# Tuning a nanobody against a bacterial nucleotidyltransferase

The target is a bacterial protein containing a polymerase beta nucleotidyltransferase domain.

Target sequence: MPFGLSETTVRTIHTIFQQHPAIDQVIIYGSRAKGNYKQGSDIDLTLIGDALTHDDLLQIMHEINESSIPYLVDLSIFHDISDPAVREHIQRRGCVFYQKIT

Its site spans strands bearing Asp24, Ile48 and Val96 and helices bearing Phe78, Arg87, Ile90 and Gln91.

Starting nanobody: EVQLVESGGGLVQPGGSLTLSCAASGFTFRYRTMAWYRQAPGKKRELVAGIDIFGDTEYMDSVKGRFTISRDNAKNSVYLQMNSLRAEDTAVYYCATGTVGVDYRNDGDFDLWGQGTLVTVSS

Predicted structure:
Amino acid sequence: MPFGLSETTVRTIHTIFQQHPAIDQVIIYGSRAKGNYKQGSDIDLTLIGDALTHDDLLQIMHEINESSIPYLVDLSIFHDISDPAVREHIQRRGCVFYQKIT
Amino acid sequence: EVQLVESGGGLVQPGGSLTLSCAASGFTFRYRTMAWYRQAPGKKRELVAGIDIFGDTEYMDSVKGRFTISRDNAKNSVYLQMNSLRAEDTAVYYCATGTVGVDYRNDGDFDLWGQGTLVTVSS
């Protein structure tokens, strides 16, 4: 079970991302990428894509929230991340969660 | 078709300078961590410099202040500017790439490697 997530959970999230062609890649970070997560830990995701907008982020968050996923998902746009500690964590401990098929 | 191709190696006198280039093809370059490694005869392959997807850099101690890694995402290229070269810098230099999460101290985390370019610094 990658990141402590069921195959069904991962597929549900991937299906949502596939409907948004502005997403090139999604990185998972935080405790689930580090392997020190707890049963109810959040899913920390950052979206990569040059064409992504804040409206895209809000729409994707809405779609995830309307799904039956039993986790809180924390979404951001990669290019908006300015906190050096968060950037270092993503670089050193992040994992590819989703890659657009082209 | 997926490849890294190094260039710019050669013979240089101590105190001299060289610029190495690494051209990438067949993958989405801007979302990859890039690094230069080197291997001298009889020694283990070692990190020289790395540059991540935010552009943040890391250097081995012996090259700090002398070498500069940079990337040009529009040209799918990474560069190593080498100044104040020493005999100890003689090695084959390799370009390597990996996803986020690679550890520069573990070269097995890097999944694609170039063929290498020889740098010789004559004493």
């Amino acid at each position: 079970m990658p990141f402590g997530l069921s195959e069904t959970t991962v597929r549900t999230i991937h299906t949502i991302f596939q409907q948004h062609p502005a997403i090139d890649q999604v990185i998972i970070y935080g405790s689930r990428a580090k392997g020190n997560y707890k049963q109810g830990s959040d899913i920390d995701l950052t979206l990569i894509g040059d064409a992504l907008t804040h409206d895209d982020l809000l729409q994707i968050m809405h779609e995830i929230n309307e799904s039956s996923i039993p986790y809180l998902v924390d979404l951001s746009i990669f290019h908006d991340i300015s906190d050096p500690a968060v950037r270092e964590h993503i670089q050193r401990r992040g994992c590819v969660f989703y890659q657009k098929i082209t | 078709e997926v490849q890294l191709v190094e260039s710019g190696g050669g013979l240089v006198q101590p105190g001299g300078s060289l610029t190495l280039s690494c051209a990438a093809s067949g993958f989405t370059f801007r979302y990859r961590t890039m690094a230069w490694y080197r291997q001298a005869p009889g020694k283990k392959r070692e990190l020289v410099a790395g540059i991540d997807i935010f552009g943040d850099t890391e250097y081995m101690d012996s090259v700090k202040g002398r070498f500069t890694i940079s990337r040009d995402n529009a040209k799918n290229s990474v560069y190593l500017q080498m100044n104040s070269l020493r005999a100890e810098d003689t090695a084959v230099y390799y370009c390597a790439t990996g996803t986020v999460g690679v550890d520069y101290r573990n070269d097995g985390d890097f999944d694609l490697w170039g063929q290498g370019t020889l740098v010789t610094v004559s004493s």

Numbering is sequential along each chain. All structures and outcomes are computed, not measured, and may be mistaken. Each variant alters the baseline, the best nanobody so far. The first baseline has no reliable pose, so its contacts are unknown.

## p.Phe54Glu, p.Thr99Leu

What happens when a CDR2 ring becomes an acid and a CDR3 threonine becomes leucine?

Result: Predicted affinity is lower. No dependable pose emerges to explain why.

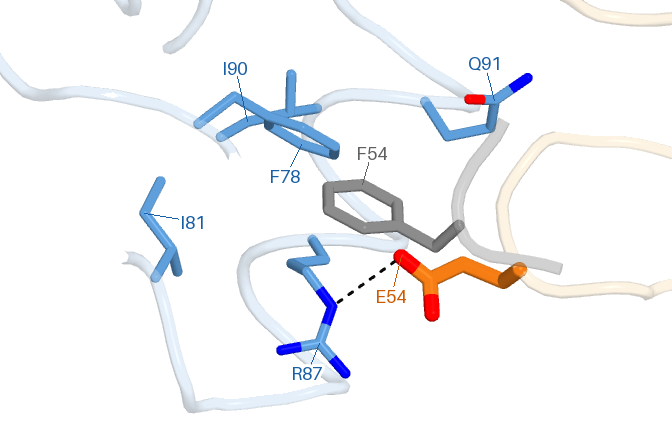
p.Phe54Glu (old side chain gray, new orange) with target Phe78, Arg87 and Ile90 (blue). Here and below, any dashes link polar atoms that lie close in one sampled model; some don't hold up in repeat predictions, and the text doesn't count them.

## p.Tyr104Arg

Does a positive charge suit CDR3 better than tyrosine?

Result: Predicted binding is essentially unchanged, and the baseline stays. The arginine finds no consistent partner.

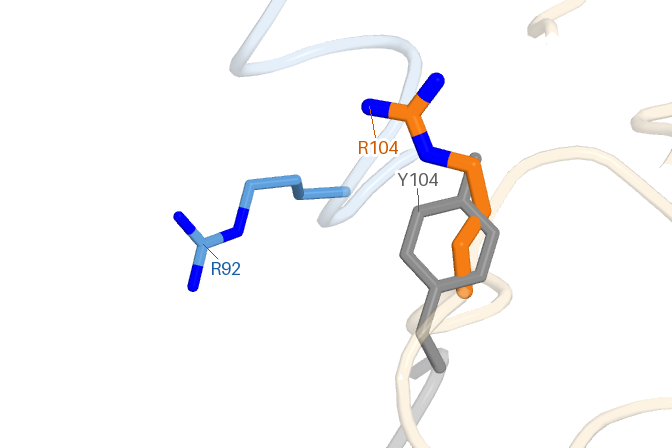
p.Tyr104Arg with target Arg92.

## p.Tyr104Phe

What if that tyrosine loses only its hydroxyl?

Result: Predicted affinity stays about level, so tyrosine remains.

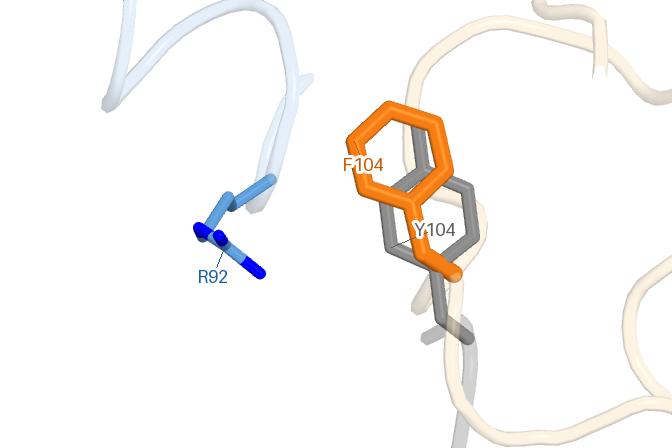
p.Tyr104Phe with target Arg92.

## p.Thr33Val, p.Phe54Trp, p.Tyr104Phe

How does the nanobody fare without two hydroxyls, in CDR1 and CDR3, and with a larger CDR2 ring?

Result: It is less likely to bind, by the model, and its placement remains uncertain.

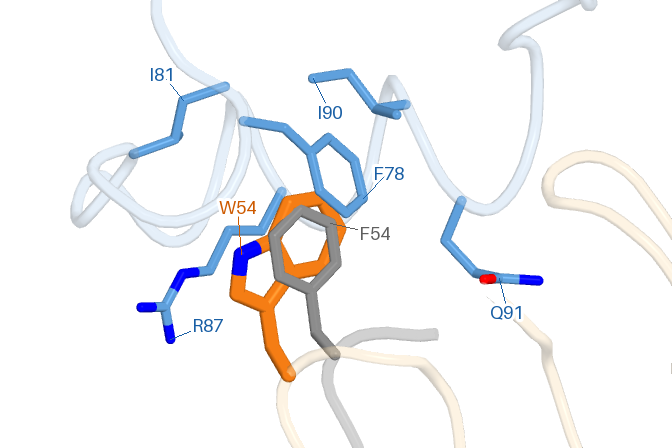
p.Phe54Trp with target Phe78, Ile81 and Ile90.

## p.Thr33Val

What does exchanging this CDR1 hydroxyl for a methyl do alone?

Result: It is predicted to diminish binding. The hydroxyl may matter, though no pose shows how.

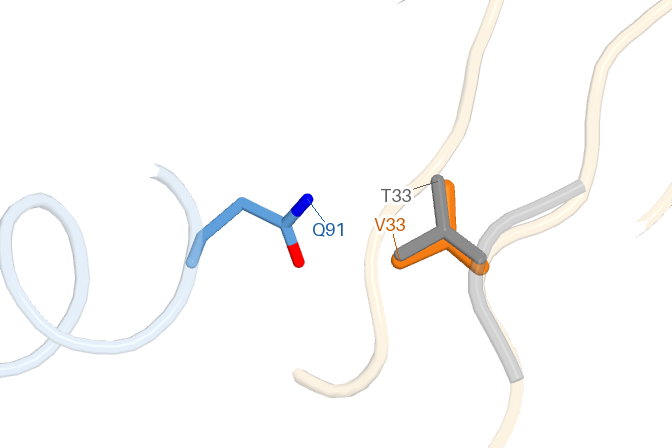
p.Thr33Val with target Gln91.

## p.Arg30Tyr, p.Gly101Glu

What follows when a CDR1 arginine turns aromatic and a flexible CDR3 glycine turns acidic?

Result: A predicted loss follows, with no trustworthy structure to suggest which substitution is responsible.

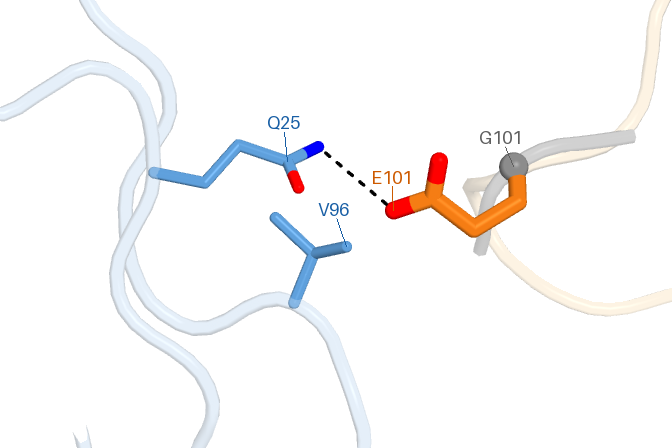
p.Gly101Glu with target Gln25 and Val96, the old binder overlaid on the new pose.

## p.Ile53Leu, p.Phe54Trp, p.Thr99Glu

What about reshaping two hydrophobic CDR2 residues while adding an acid to CDR3?

Result: Predicted affinity is far higher, and this variant becomes the baseline.

A defined pose appears. Binder Leu53 rests against target Phe78. Binder Trp54 hydrogen-bonds to the backbone of Phe78 and nestles among target Phe78, Ile81, Arg87 and Ile90, while binder Glu99 only grazes target Val96. Covering this largely nonpolar patch plausibly helps by shielding it from water, but no single substitution can take the credit.

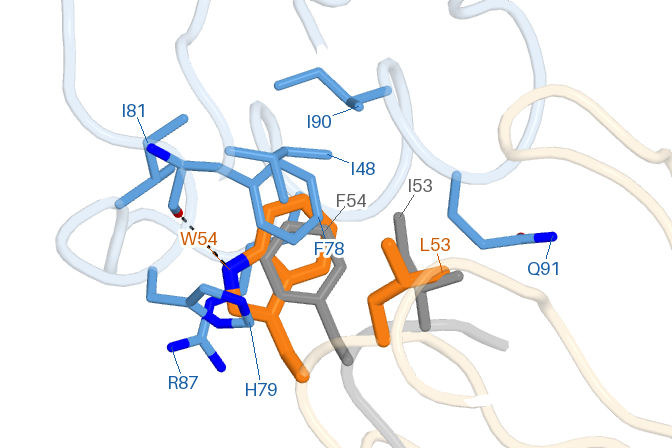
p.Phe54Trp and p.Ile53Leu with target Phe78, Ile81, Arg87 and Ile90.

## p.Tyr31His, p.Leu53Phe, p.Asp56Asn

Binder Tyr31 hydrogen-bonds to target Asp24 and lies against Ile48. Binder Leu53 meets target Phe78, and binder Asp56 forms a salt bridge with target Arg87. Can related side chains serve?

Result: Predicted binding is sharply reduced, and the pose becomes uncertain. Neutral asparagine cannot keep the salt bridge, and phenylalanine may crowd its neighbors; either could contribute.

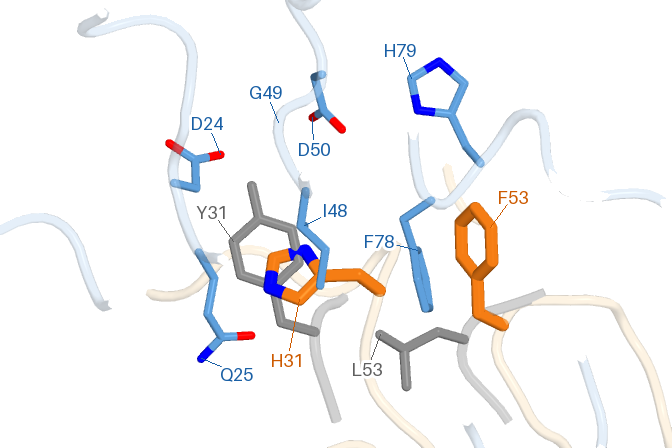
p.Tyr31His and p.Leu53Phe with target Asp24, Ile48 and Phe78.

## p.Trp54Gln, p.Glu99Trp

Binder Trp54 covers the target's Phe78 patch, whereas Glu99 hardly reaches target Val96. What if tryptophan moves to CDR3, leaving glutamine behind?

Result: The predicted loss is large, with no settled pose. Polar glutamine probably covers the patch poorly, though replacing the acid may also cost something.

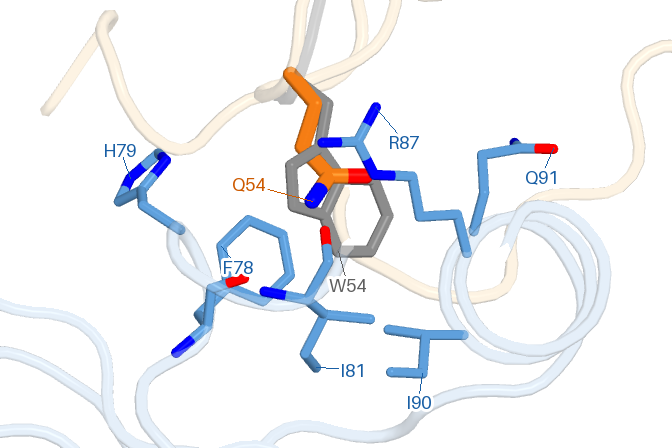
p.Trp54Gln overlaid on the earlier pose, with target Phe78, Ile81 and Ile90.

## p.Trp54Phe, p.Glu99Gln, p.Tyr104Phe

Binder Trp54, Glu99 and Tyr104 meet the target's Phe78 patch, Val96 and Gln91, respectively. How do three conservative substitutions add up?

Result: Predicted affinity is much lower. Binder Phe54 keeps most of the patch but loses target Ile81 and the hydrogen bond. Binder Gln99 and Phe104 only brush their partners. Elsewhere, binder Thr33 gains a hydrogen bond to target Gln91, and binder Val100 reaches target Gly94. These mixed changes do not explain so large a drop.

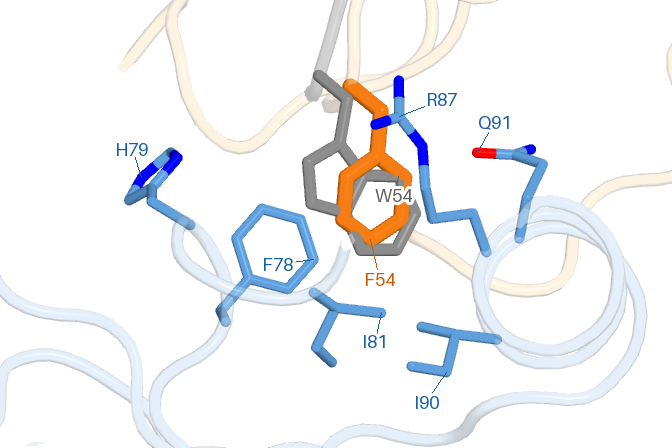
p.Trp54Phe with target Phe78, Ile81, Arg87 and Ile90.

## p.Thr33Asn

Binder Thr33 makes glancing contact with target Gln91. Would an amide suit this spot?

Result: The variant is far less likely to bind, by the model, and lacks a clear pose. Since valine also fares poorly, threonine's combination of branching and hydroxyl may support the binding loops.

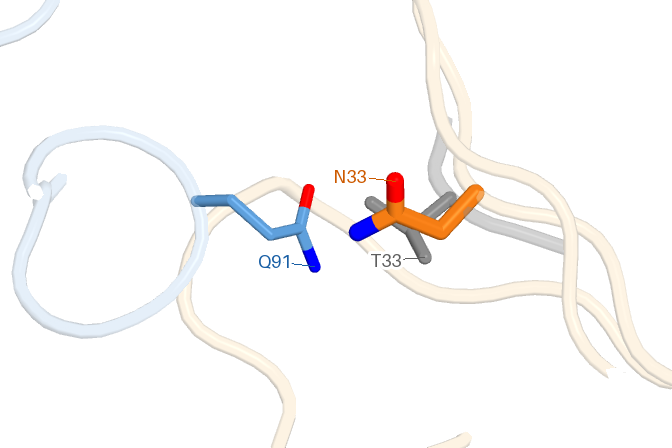
p.Thr33Asn with target Gln91.

## p.Tyr31Lys, p.Thr33Gln, p.Trp54Ile

Binder Tyr31 touches target Asp24 and Ile48, Thr33 skims target Gln91, and Trp54 occupies the hydrophobic patch. What happens with both rings gone and a longer residue at 33?

Result: Predicted binding is greatly reduced, and no reliable pose remains. Lost aromatic packing and the removal of threonine are both plausible causes.

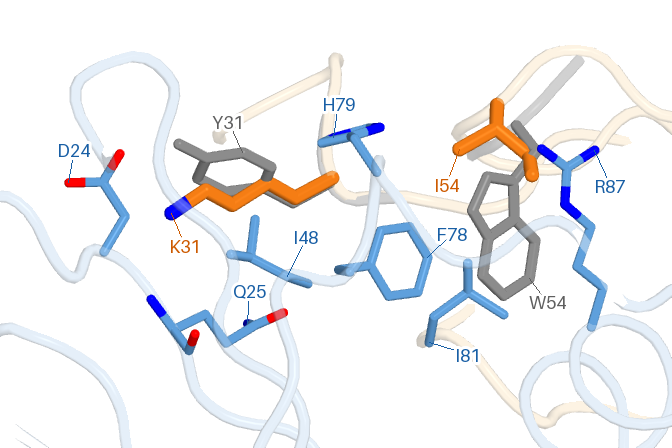
p.Trp54Ile and p.Tyr31Lys overlaid on the earlier pose, with target Asp24, Ile48 and Phe78.

## p.Val102Ser, p.Asp103Tyr

The backbone of binder Val102 hydrogen-bonds to target Gln91, and Asp103 just reaches target Arg92. How does CDR3 respond to serine and tyrosine?

Result: The pair is predicted to diminish binding strongly. Binder Tyr103 hydrogen-bonds to target Arg92 and leans on it. However, Ser102 keeps only part of the bonding to target Gln91, and binder Tyr104 stops packing there. A shifted loop may outweigh the new contact.

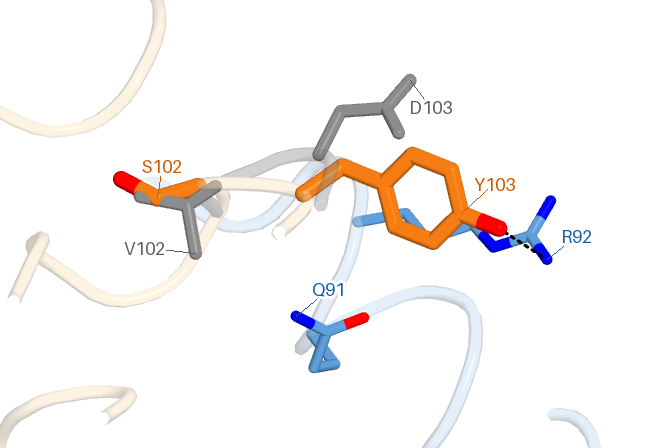
p.Val102Ser and p.Asp103Tyr with target Gln91 and Arg92.

## p.Tyr31Leu, p.Trp54Phe

Besides packing, binder Tyr31 hydrogen-bonds to target Asp24, and Trp54 to the backbone of target Phe78. What if both become smaller and wholly nonpolar?

Result: Predicted binding is improved, and both substitutions enter the baseline. Binder Leu31 fits against target Gln25 and Ile48, while Phe54 retains target Phe78, Ile81, Arg87 and Ile90. Both hydrogen bonds disappear, as does binder Tyr104's packing against target Gln91. Nonpolar fit may matter more than those bonds, although neither substitution is tested alone.

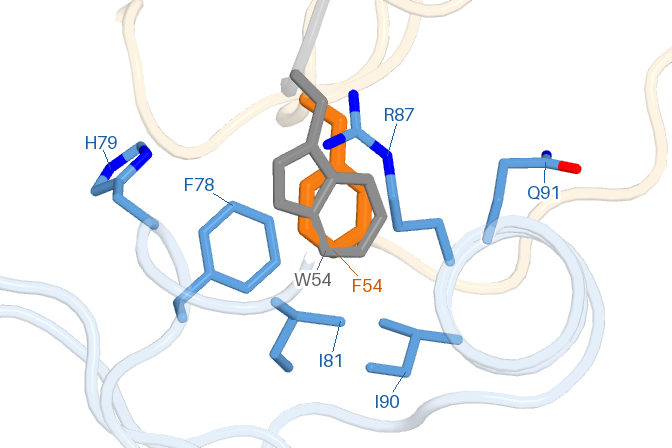
p.Trp54Phe with target Phe78, Ile81, Arg87 and Ile90.

## p.Arg30Tyr

Binder Arg30 forms salt bridges with target Asp24 and Asp50. How does a neutral ring compare?

Result: It is predicted to boost binding and joins the baseline. Binder Tyr30 hydrogen-bonds to target Asp24 and lies against both Asp24 and Ile48. Water competes strongly for exposed charges, so a ring that covers nonpolar surface while keeping a polar link may be worth more than the salt bridges.

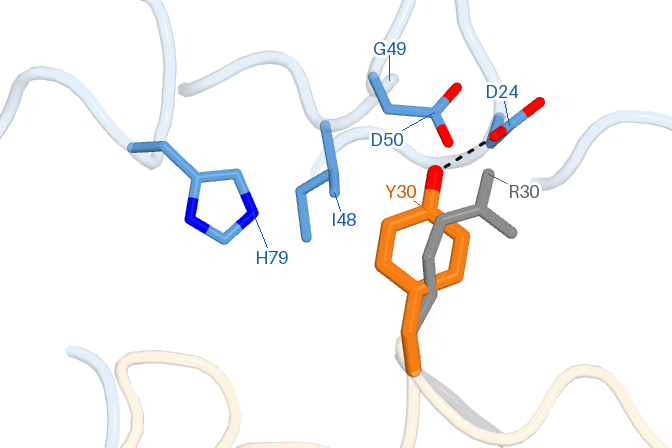
p.Arg30Tyr with target Asp24, Ile48 and Asp50.

## p.Tyr30Gly, p.Glu99Ala, p.Val102Trp

Binder Tyr30 contacts target Asp24 and Ile48, Glu99 now presses against target Val96, and Val102's backbone bonds to target Gln91. What comes of trimming two side chains and enlarging the third?

Result: Predicted affinity is far lower, and the placement turns doubtful. Lost packing, a looser CDR1 or crowding by tryptophan could each play a part.

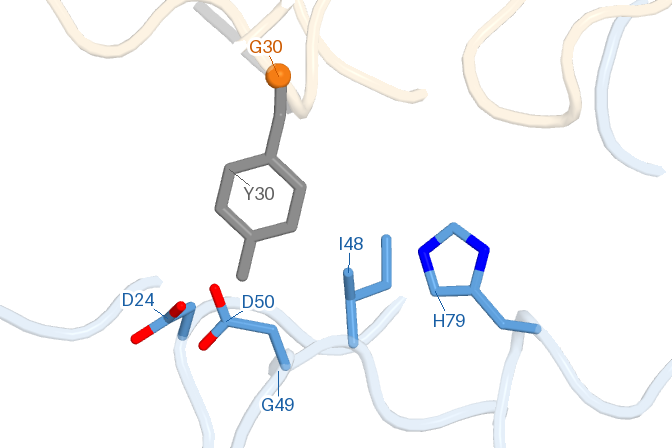
p.Tyr30Gly overlaid on the earlier pose, with target Asp24 and Ile48.

## p.Leu53Phe, p.Phe54Trp, p.Val102Ser

Binder Leu53 and Phe54 share the target's Phe78 patch, while Val102 bonds to target Gln91. Does more bulk in CDR2 and less in CDR3 suit the site?

Result: There is a large predicted loss and no convincing pose. Tryptophan fits at 54 in an earlier baseline, so suspicion falls more on the other two substitutions, each seen in a previous loss.

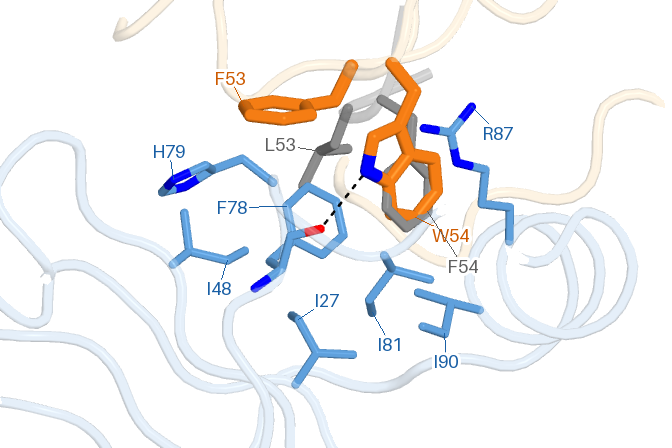
p.Phe54Trp and p.Leu53Phe with target Ile48, Phe78 and Ile90.

## p.Val102Phe

Binder Val102 holds target Gln91 through its backbone. Does its side chain matter?

Result: By the model, this variant is much less likely to bind. Yet Phe102 makes a backbone hydrogen bond with target Gln91, binder Val100 gains packing there, and binder Asp103 gains a salt bridge with target Arg92. The contacts do not explain the loss; valine may simply suit the loop's shape.

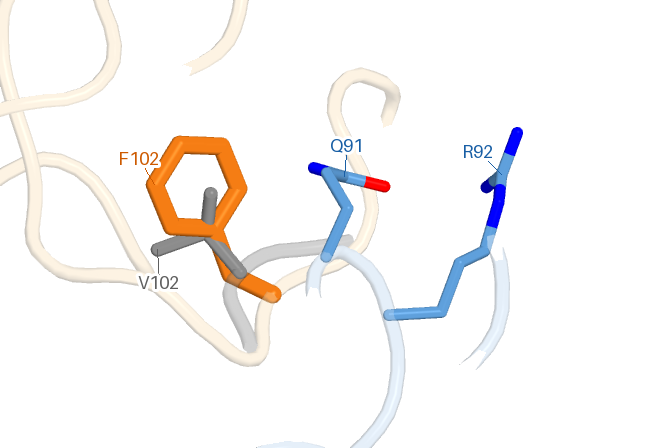
p.Val102Phe with target Gln91 and Arg92.

## p.Arg30Tyr, p.Tyr31Leu, p.Ile53Leu, p.Thr99Glu

The best design carries these four substitutions, with position 54 back at phenylalanine. Its interface is confidently modelled, and its predicted affinity is far higher than the starting nanobody's.

Final nanobody: EVQLVESGGGLVQPGGSLTLSCAASGFTFYLRTMAWYRQAPGKKRELVAGIDLFGDTEYMDSVKGRFTISRDNAKNSVYLQMNSLRAEDTAVYYCATGEVGVDYRNDGDFDLWGQGTLVTVSS

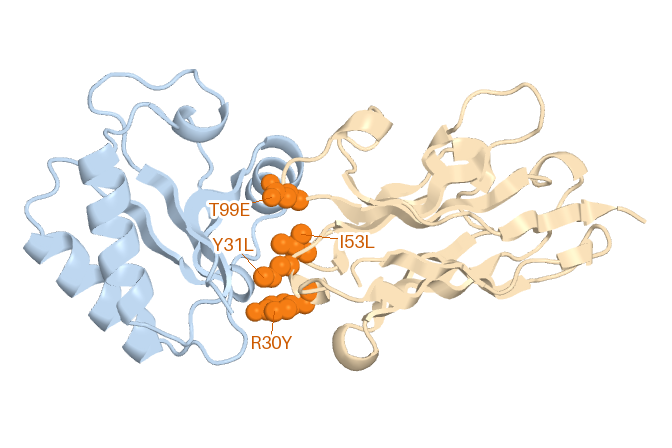
The final complex, with the target pale blue, the binder pale orange and side chains that differ from the start as orange spheres.

What does this target want from a binder? In CDR1, the predictions favor tyrosine at 30 and compact, nonpolar leucine at 31, covering target Asp24, Gln25 and Ile48. In CDR2, they favor leucine at 53 and an aromatic ring at 54 on the target's Phe78 patch, flanked by binder Asp52 against target Gln91 and an acid at 56 paired with target Arg87.

In CDR3, the favored design sets Glu99 against target Val96, and Val100 against target Ile27, Ile90, Gly94 and Cys95. The backbones of binder Gly101 and Val102 hydrogen-bond to target Gln91.

The predictions disfavor replacing binder Thr33 or putting a large ring at 102. Less certainly, because these substitutions come in groups, they disfavor phenylalanine at 53, a nonaromatic residue at 54, and removing the acids at 56 and 99.